# An antibody Fv against a bacterial sulfur carrier: a review of the swaps

A tyrosine on a strand, flanked in sequence by glutamate and serine, marks this site on the sulfur carrier subunit of bacterial molybdopterin synthase. The site also takes in a hydrophobic patch, a helical corner and a tail ending in two glycines.

Target sequence: MHVTVRLFARLRELTGAAELTRELPDGATVGAAWESLARDFPSLTAYTASVSCAVNEEYSRPSHRLEDGDEIAFLPPVSGG

Starting Fv: VH: QVQLVQSGAEVKKPGSSVKVSCKASGGIDPRDPISWVRQAPGQGLEWMGWIIPILGKTNYAQKFQGRVIITADESSNTAYMELNSLKSEDTAVYYCAKDKYGFGGFGGDFSNLGMDIWGQGTMVTVSS VL: DIVLTQTPLSLPVSLGDQASISCRSSQSLLDSDGDTDLHWYLQKPGQSPKLLIYKVSNRASGVPDRFSGSGSGTDFTLKISRVEAEDLGVYFCSQNGQSRRITFGAGTKLELK

The two are predicted to dock like this:
Amino acid sequence: MHVTVRLFARLRELTGAAELTRELPDGATVGAAWESLARDFPSLTAYTASVSCAVNEEYSRPSHRLEDGDEIAFLPPVSGG
Amino acid sequence: QVQLVQSGAEVKKPGSSVKVSCKASGGIDPRDPISWVRQAPGQGLEWMGWIIPILGKTNYAQKFQGRVIITADESSNTAYMELNSLKSEDTAVYYCAKDKYGFGGFGGDFSNLGMDIWGQGTMVTVSS
Amino acid sequence: DIVLTQTPLSLPVSLGDQASISCRSSQSLLDSDGDTDLHWYLQKPGQSPKLLIYKVSNRASGVPDRFSGSGSGTDFTLKISRVEAEDLGVYFCSQNGQSRRITFGAGTKLELK
């Protein structure tokens, strides 16, 4: 299946991309999508404990199962105000 | 401290539109929704909708679907609520409020903590 | 949408009384993670609402310990152990359940006898 990954703030800077298309095994989770991305961009690994995720603009958990054509947003924590 | 400052009171005719602004002074987590809540004179609170500024995602109460447009400009830390086709029953104080969420990263500690910061309110009067 | 029914709608008290306000939900607010997004707000005359209690029983910053919240499922209660003049106003419960559509109860006016 194919999914679109949107990257924000520091994550966009670290990958050089605001949006990527990813191919994943059918039934893959949001967590698996992050792990696949972190393998290609190892600098993302430092954010694993703090990143928030959304699927089709709904906040979701890493265990959420993806469907073909889903859009995933990964959102790093914000700095204090 | 973070404050939400709303635009001033408005007097409108039936059938017109109003657009209320809500500016955050200081840093606001753009992952927290900004809600709009109104209160007619002597009445209770009525939720109209929210926007998640970083995503641009909106959610509207069914009663207002098709008449309300909520937007955010992340660069100016300002949210807007536009209500169209105004009627006399739309006379109310309109509040914006920041709806706080707790984010625990990939652990899934995603939870709503309530609307912790409210604007001062904007009186909108609709009269002929 | 989830309906929240508050009782009473008006609660006359003397200063120093205990006060108890009920909020009943048309469906369970317990989510699949064991969380319950039931909140309480106080609106004093001429002011914006202020968060009082979040997630059933947690006091917001600066809220005195005479305020306590309790309940589960569909039935929730806000208690004030000794009412003070600054506690007068309208209390609203709210929910942000699984639909992410927020609703409020109609309010309970805490007022002097």
């Amino acid at each position: 299946m194919h999914v679109t990954v949107r990257l924000f703030a520091r994550l966009r800077e670290l990958t050089g991309a605001a949006e990527l298309t990813r191919e994943l095994p059918d039934g893959a989770t949001v967590g698996a999508a992050w792990e696949s991305l972190a393998r290609d961009f190892p600098s993302l690994t430092a954010y694993t404990a703090s990143v928030s995720c959304a699927v089709n603009e709904e906040y979701s958990r890493p265990s959420h199962r993806l469907e073909d054509g889903d859009e995933i947003a990964f959102l790093p924590p914000v700095s204090g105000g | 401290q973070v404050q939400l400052v709303q635009s001033g009171a408005e007097v409108k005719k039936p059938g017109s539109s109003v657009k209320v602004s809500c500016k955050a002074s200081g840093g606001i987590d753009p992952r927290d929704p900004i809600s709009w809540v109104r209160q007619a004179p002597g009445q209770g609170l009525e939720w109209m909708g929210w926007i998640i500024p970083i995503l641009g995602k909106t959610n509207y109460a069914q009663k207002f679907q098709g008449r309300v447009i909520i937007t955010a400009d992340e660069s100016s830390n300002t949210a807007y609520m536009e209500l169209n086709s105004l009627k006399s029953e739309d006379t109310a104080v309109y509040y914006c409020a920041k709806d706080k969420y707790g984010f625990g990263g990939f652990g899934g500690d995603f939870s709503n903590l309530g609307m912790d910061i409210w604007g001062q309110g904007t009186m909108v009067t609709v009269s002929s | 949408d989830i309906v929240l029914t508050q009782t009473p709608l008006s609660l006359p008290v003397s200063l120093g009384d205990q006060a108890s306000i009920s909020c009943r939900s048309s469906q369970s607010l317990l989510d699949s993670d064991g969380d319950t997004d039931l909140h309480w707000y106080l609106q004093k005359p001429g002011q914006s609402p202020k968060l009082l209690i979040y997630k059933v029983s947690n006091r917001a910053s600066g809220v005195p310990d005479r305020f306590s919240g309790s309940g589960s499922g569909t039935d929730f209660t806000l208690k004030i152990s000794r009412v003070e003049a600054e506690d007068l106003g309208v209390y609203f419960c709210s929910q942000n359940g699984q639909s992410r559509r927020i609703t409020f109860g109609a309010g309970t006016k805490l007022e002097l006898k």

All structures here are predictions, and every effect on binding is computed from them rather than measured. HC and LC denote the antibody's heavy and light chains, and numbering is sequential along each chain.

At the start, HC Ile52, Leu55, Phe103 and Phe110 gather around target Tyr59, while HC Arg31 hydrogen-bonds to target Ser52. HC Phe106 lies against target Gly31, Trp34, Thr48, Val51 and Pro62. Each variant is compared with the template, the best design so far.

## HC phenylalanine 103 to histidine, LC aspartate 33 to tryptophan

The variant ranks better and becomes the template. In CDR-H3, His103 trades contact with target Tyr59 for a hydrogen bond to Ser52, which a phenyl ring cannot make. In CDR-L1, Trp33 still lies against target Arg61 but gives up the salt bridge. HC Arg31 also gains bonds to the target backbone at Ser50 and Leu75. The swaps arrive together, so neither can claim the credit.

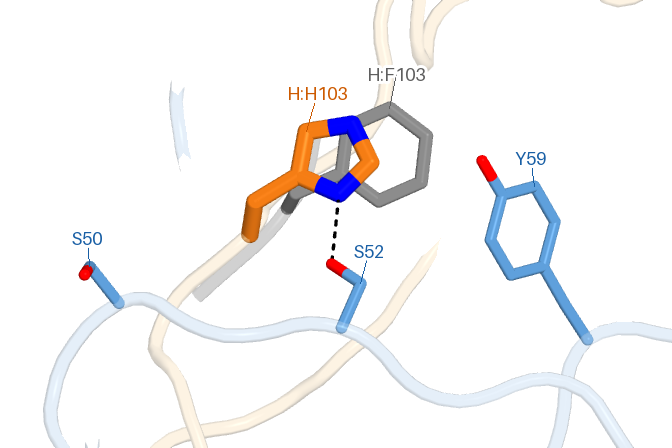
HC phenylalanine 103 to histidine, with the old side chain gray, the new one orange, and target Ser50, Ser52 and Tyr59 blue. These views use one predicted model apiece and draw its polar contacts as dashes; the text counts only contacts that most of the models share.

## HC proline 30 to leucine

The modelled interaction gets stronger, and Leu30 joins the template. Proline at this CDR-H1 position touches only target Val78, whereas leucine covers Val78, Ser79 and Gly80 and forms a backbone hydrogen bond with Val78. HC Gly27 gains another with target Gly80. Replacing proline frees a backbone NH and relaxes the loop, which probably helps it pair with the tail.

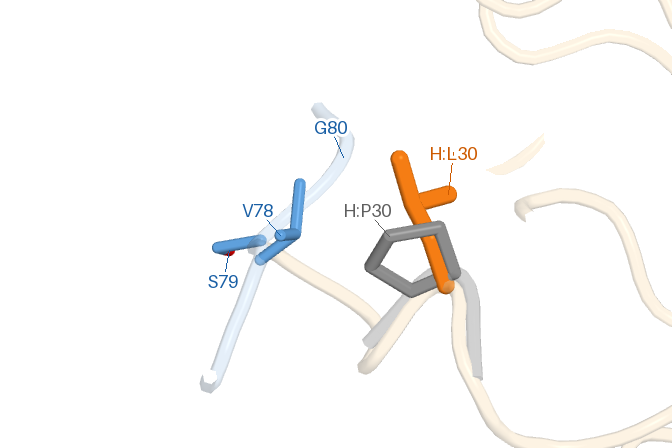
HC proline 30 to leucine, beside target Val78, Ser79 and Gly80.

## HC lysine 57 to arginine, HC histidine 103 to glutamine

This pair is predicted to impair binding. Arg57 in CDR-H2 bonds to the backbone of target Glu57, a residue the lysine only brushes. Gln103, however, loses the bond to target Ser52 and merely grazes Ala49 and Ser50. That loss is a plausible cause, suggesting that polarity alone is not enough at 103.

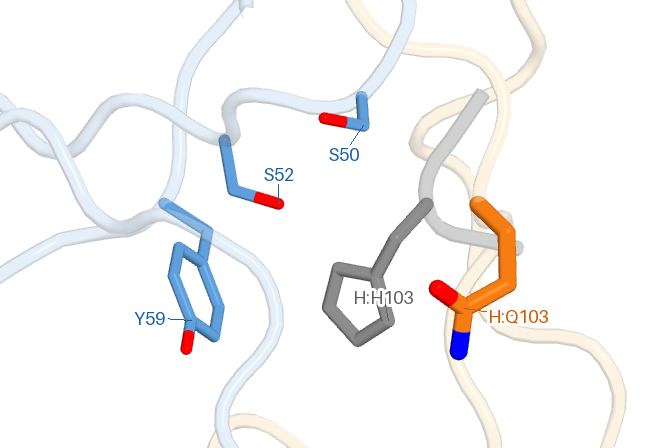
HC histidine 103 to glutamine, with target Ser50, Ser52 and Tyr59.

## HC glycine 104 to alanine, HC phenylalanine 110 to glycine

The variant ranks worse. Ala104 stays at the fringe of target Ala49, as glycine does. Gly110, in the same CDR-H3 loop, gives up both the ring's contact with target Tyr59 and a hydrogen bond to Arg61, the likelier source of the decline.

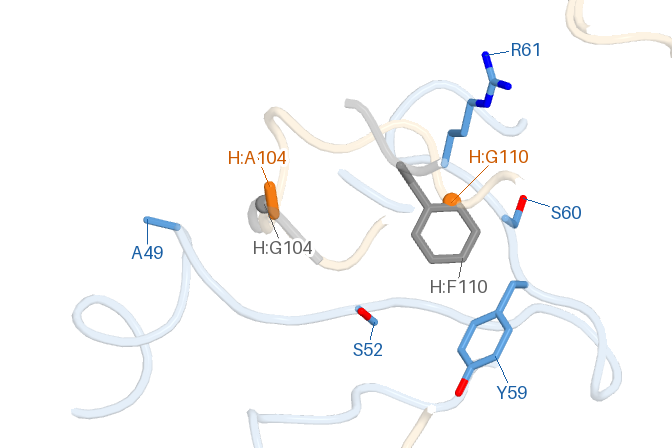
HC phenylalanine 110 to glycine and glycine 104 to alanine, near target Ala49, Tyr59 and Arg61.

## HC isoleucine 28 to valine, HC phenylalanine 110 to valine

Here the modelled interaction weakens. Val28 in CDR-H1 keeps the backbone bond with target Gly80 and adds packing there. Val110 still reaches target Tyr59 but loses the bond to Arg61, so a small hydrophobe may be only a partial substitute for the ring.

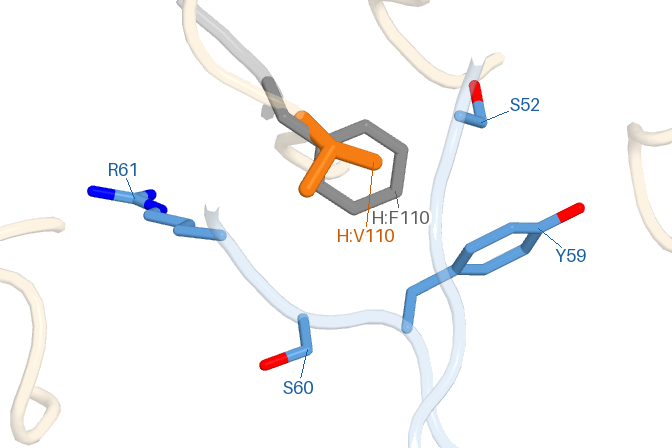
HC phenylalanine 110 to valine, with target Tyr59, Ser60 and Arg61.

## HC histidine 103 to leucine

By the model, this variant is less likely to bind. Leucine rests against target Ser52 and Tyr59 but cannot hydrogen-bond to the serine hydroxyl. As a lone swap, it suggests that histidine's bond is worth more than nonpolar contact here.

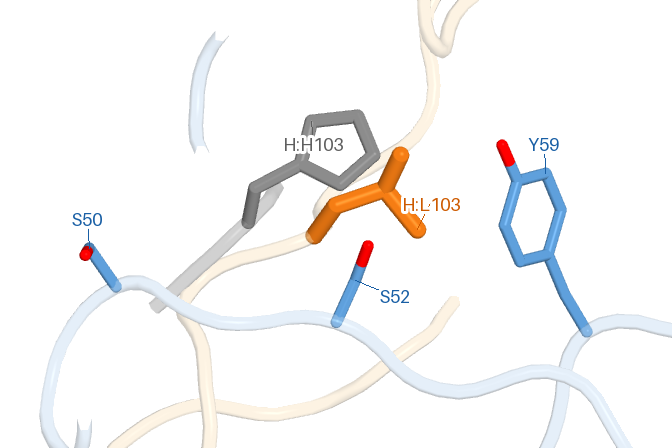
HC histidine 103 to leucine, beside target Ser50, Ser52 and Tyr59.

## HC phenylalanine 110 to tryptophan

The swap is predicted to be harmful. The larger ring spreads over target Ser52, Cys53, Ser60, Arg61 and Pro62, but the Tyr59 contact and the bond to Arg61 disappear. HC Phe106 also loses target Phe74. Placement of the ring seems to matter more than its reach.

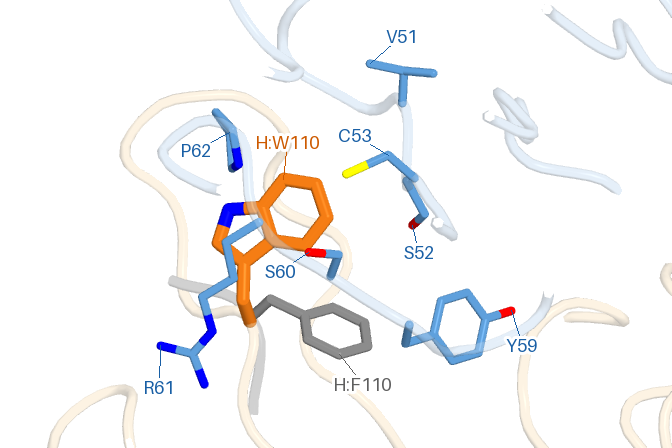
HC phenylalanine 110 to tryptophan, among target Ser52, Cys53, Tyr59, Arg61 and Pro62.

## HC arginine 31 to asparagine

This variant ranks far worse, and no reliable complex emerges. In the template, this CDR-H1 arginine bonds to target Ser52 and to the backbone at Ser50 and Leu75, while lying along Leu75, Pro76 and Pro77. Asparagine is probably too short, and has too few donors, to span that network.

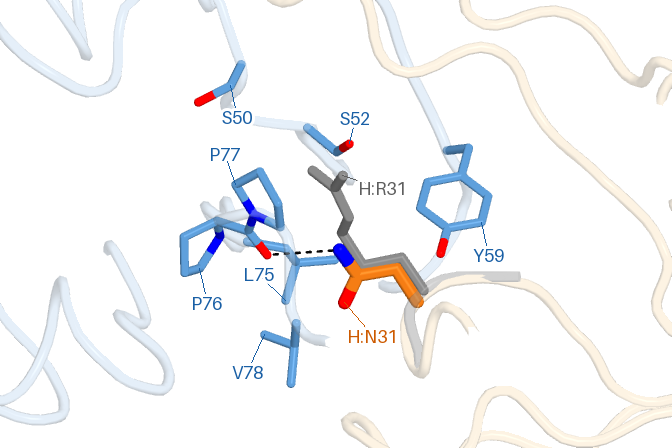
HC arginine 31 to asparagine, with target Ser50, Ser52, Leu75, Pro76 and Pro77.

## HC glycine 27 to serine, leucine 30 to isoleucine and arginine 31 to glycine, LC aspartate 35 to serine

Predicted binding is greatly impaired, and the model cannot place the antibody with confidence. The swaps alter two residues that hold the target's tail, remove the HC Arg31 side chain and take away the LC Asp35 salt bridge to target Arg61. Losing the arginine could be enough, though the effects cannot be separated.

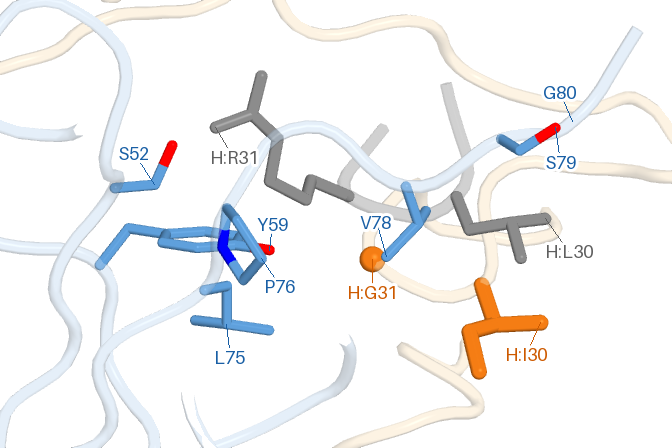
HC arginine 31 to glycine and leucine 30 to isoleucine, with target Ser52, Leu75, Val78 and Gly80.

## HC histidine 103 to alanine, HC glycine 105 to isoleucine

The pair ranks worse. Ala103 makes no lasting contact with the target. Ile105 gains packing on target Ser52, Cys53 and Pro62, but its backbone bond moves from Ala49 to Val51, and neighbouring HC Phe106 loses its bond to target Thr48. Either the missing histidine or the rearranged CDR-H3 could be responsible.

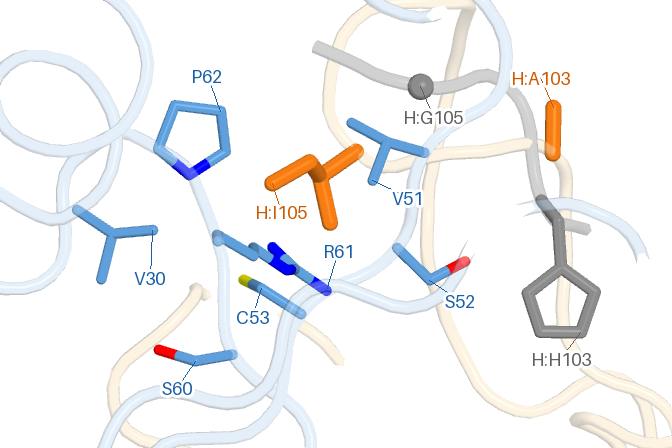
HC glycine 105 to isoleucine and histidine 103 to alanine, near target Val51, Ser52, Cys53 and Pro62.

## HC isoleucine 52 to leucine, glycine 102 to leucine and phenylalanine 110 to glycine, LC arginine 101 to tryptophan

The modelled interaction gets much weaker. HC Leu52 preserves contact with target Tyr59, while HC 102 and LC 101 have no stable target contact before or after. HC Gly110 again sheds its packing and its bond to target Arg61. The contacts do not fully explain so large a drop.

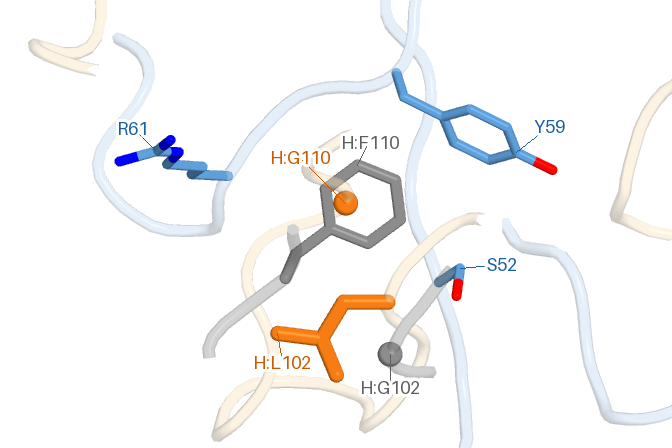
HC phenylalanine 110 to glycine and glycine 102 to leucine, with target Ser52, Tyr59 and Arg61.

## HC isoleucine 28 to valine, HC arginine 31 to leucine

The model rates this variant far less likely to bind. Val28 again holds target Gly80. Leu31 retains the backbone-mediated bond to target Tyr59 and contact with Leu75, but loses the bonds to Ser50, Ser52 and Leu75 and the packing on both prolines. This points to a need for arginine's polar head as well as its length.

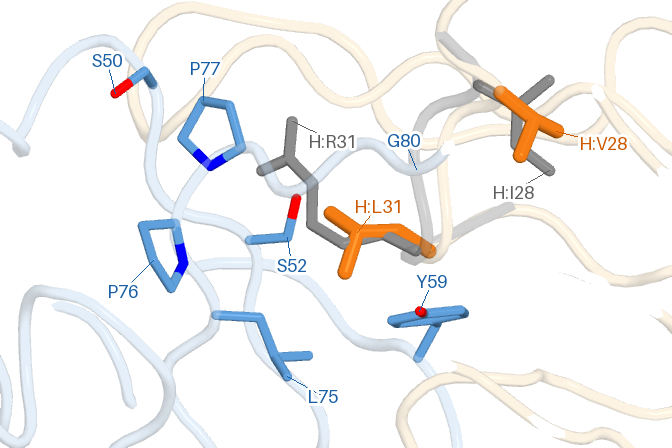
HC arginine 31 to leucine and isoleucine 28 to valine, with target Ser50, Ser52, Leu75 and Gly80.

## HC aspartate 29 to valine

This single swap is predicted to be very harmful. The aspartate only skims target Val78, and valine makes no persistent contact. Next door, however, HC Leu30 loses its backbone bond with target Val78 and its hold on Ser79 and Gly80. Asp29 probably helps shape CDR-H1 for the tail.

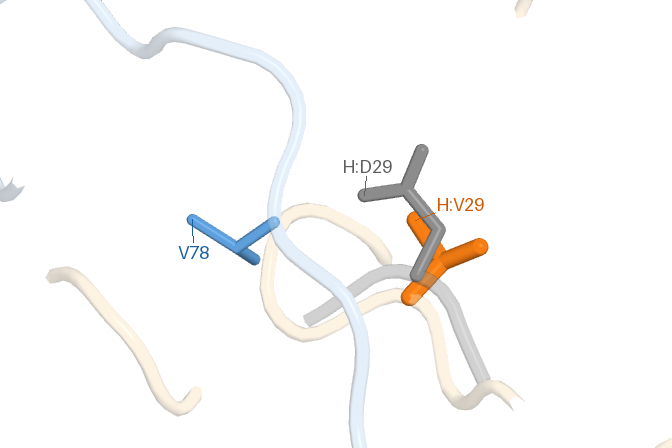
HC aspartate 29 to valine, near target Val78.

## HC leucine 30 to proline, aspartate 99 to isoleucine and phenylalanine 110 to tyrosine, LC tryptophan 33 to glutamate

The variant ranks far worse. With HC Pro30 restored, the backbone bonds to target Val78 and Gly80 vanish. HC Tyr110 moves off target Tyr59 toward Pro62, and HC 99 has no steady target contact in either form. LC Glu33 gains a salt bridge to target Arg61 and a bond to Ser63, apparently too little to compensate.

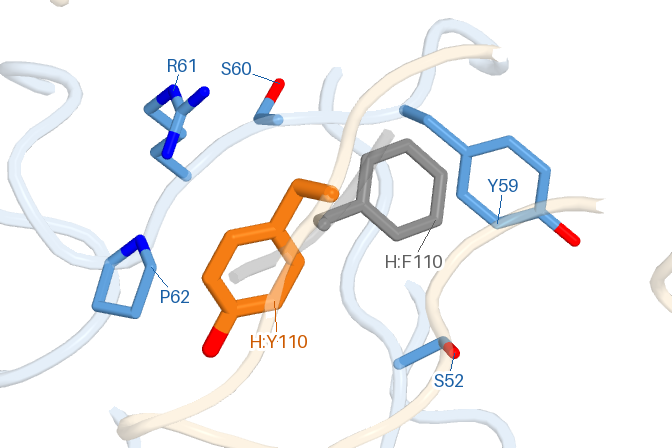
HC phenylalanine 110 to tyrosine, with target Tyr59, Arg61 and Pro62.

## HC aspartate 29 to asparagine, HC leucine 55 to tryptophan

Together these swaps are predicted to impair binding severely, leaving no trustworthy pose. Asn29 removes the charge from a position that already appears sensitive. Trp55 puts a bulky double ring where the CDR-H2 leucine meets target Phe8 and Leu75. Either could be the cause.

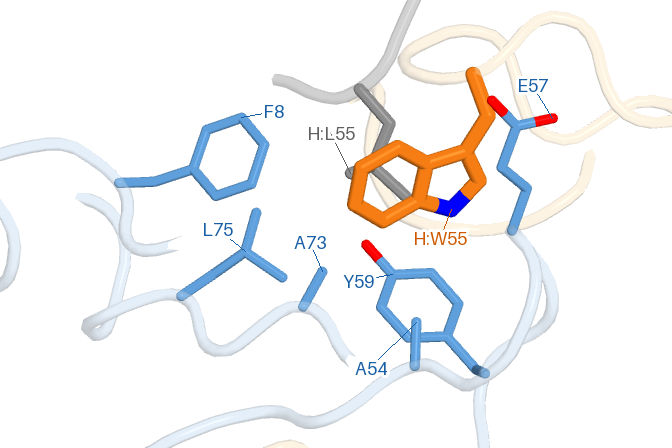
HC leucine 55 to tryptophan, near target Phe8, Glu57, Ala73 and Leu75.

## HC isoleucine 54 to leucine, leucine 55 to tyrosine, lysine 57 to asparagine and glycine 104 to tyrosine

The modelled interaction strengthens, and all four swaps are kept. Leu54 preserves contact with target Phe8, Leu75 and Val78. Tyr55 still covers target Phe8 and Leu75, extends to Glu57 and Ala73, and hydrogen-bonds to Glu71. Asn57 bonds to the backbone of target Glu57, while Tyr104 only grazes Ala49 and Ser50. Tyrosine's ring and hydroxyl suit a hydrophobic patch with an acidic rim, but no variant isolates its contribution.

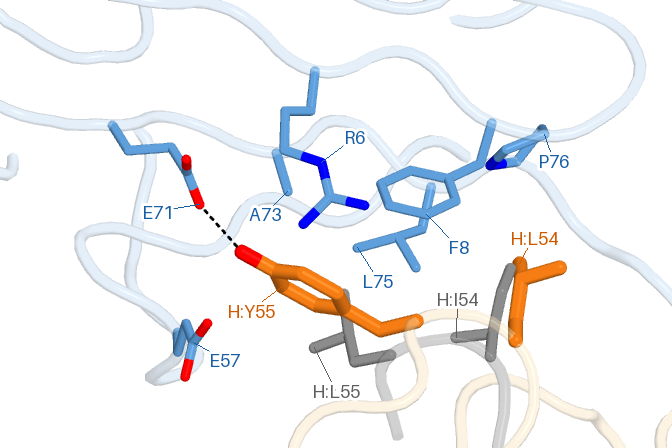
HC leucine 55 to tyrosine and isoleucine 54 to leucine, with target Phe8, Glu57, Glu71, Ala73 and Leu75.

## What the target asks of a binder

That last variant is the best overall, ranking far better than the start with a confidently predicted interface. It carries HC Leu30, Leu54, Tyr55, Asn57, His103 and Tyr104, plus LC Trp33.

Final Fv: VH: QVQLVQSGAEVKKPGSSVKVSCKASGGIDLRDPISWVRQAPGQGLEWMGWIIPLYGNTNYAQKFQGRVIITADESSNTAYMELNSLKSEDTAVYYCAKDKYGHYGFGGDFSNLGMDIWGQGTMVTVSS VL: DIVLTQTPLSLPVSLGDQASISCRSSQSLLDSWGDTDLHWYLQKPGQSPKLLIYKVSNRASGVPDRFSGSGSGTDFTLKISRVEAEDLGVYFCSQNGQSRRITFGAGTKLELK

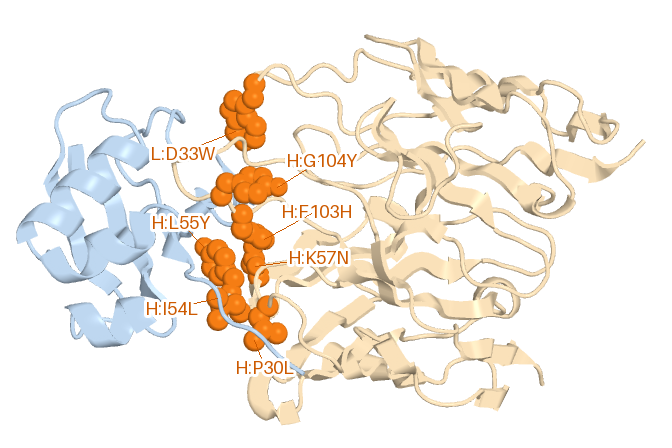
The final complex, with the target pale blue, the binder pale orange and side chains that differ from the start as orange spheres.

The predictions favor arginine at HC 31, bridging target Ser50, Ser52 and Leu75, and histidine at HC 103, also bonding to Ser52. They favor leucine over proline at HC 30, supported by Asp29, so that CDR-H1 can pair with the tail. Phenylalanine is preferred at HC 110, against target Tyr59, and HC Phe106, never swapped, occupies the helical corner.

With less certainty, because they come in groups, the predictions support leucine at HC 54 and tyrosine at HC 55 over the Phe8 patch, asparagine at HC 57, and LC Trp33 alongside the existing LC Asp35 at target Arg61. They argue against replacing HC Asp29 or Arg31, resizing HC Phe110, or trading the hydrogen bonds to target Ser52 for nonpolar contact.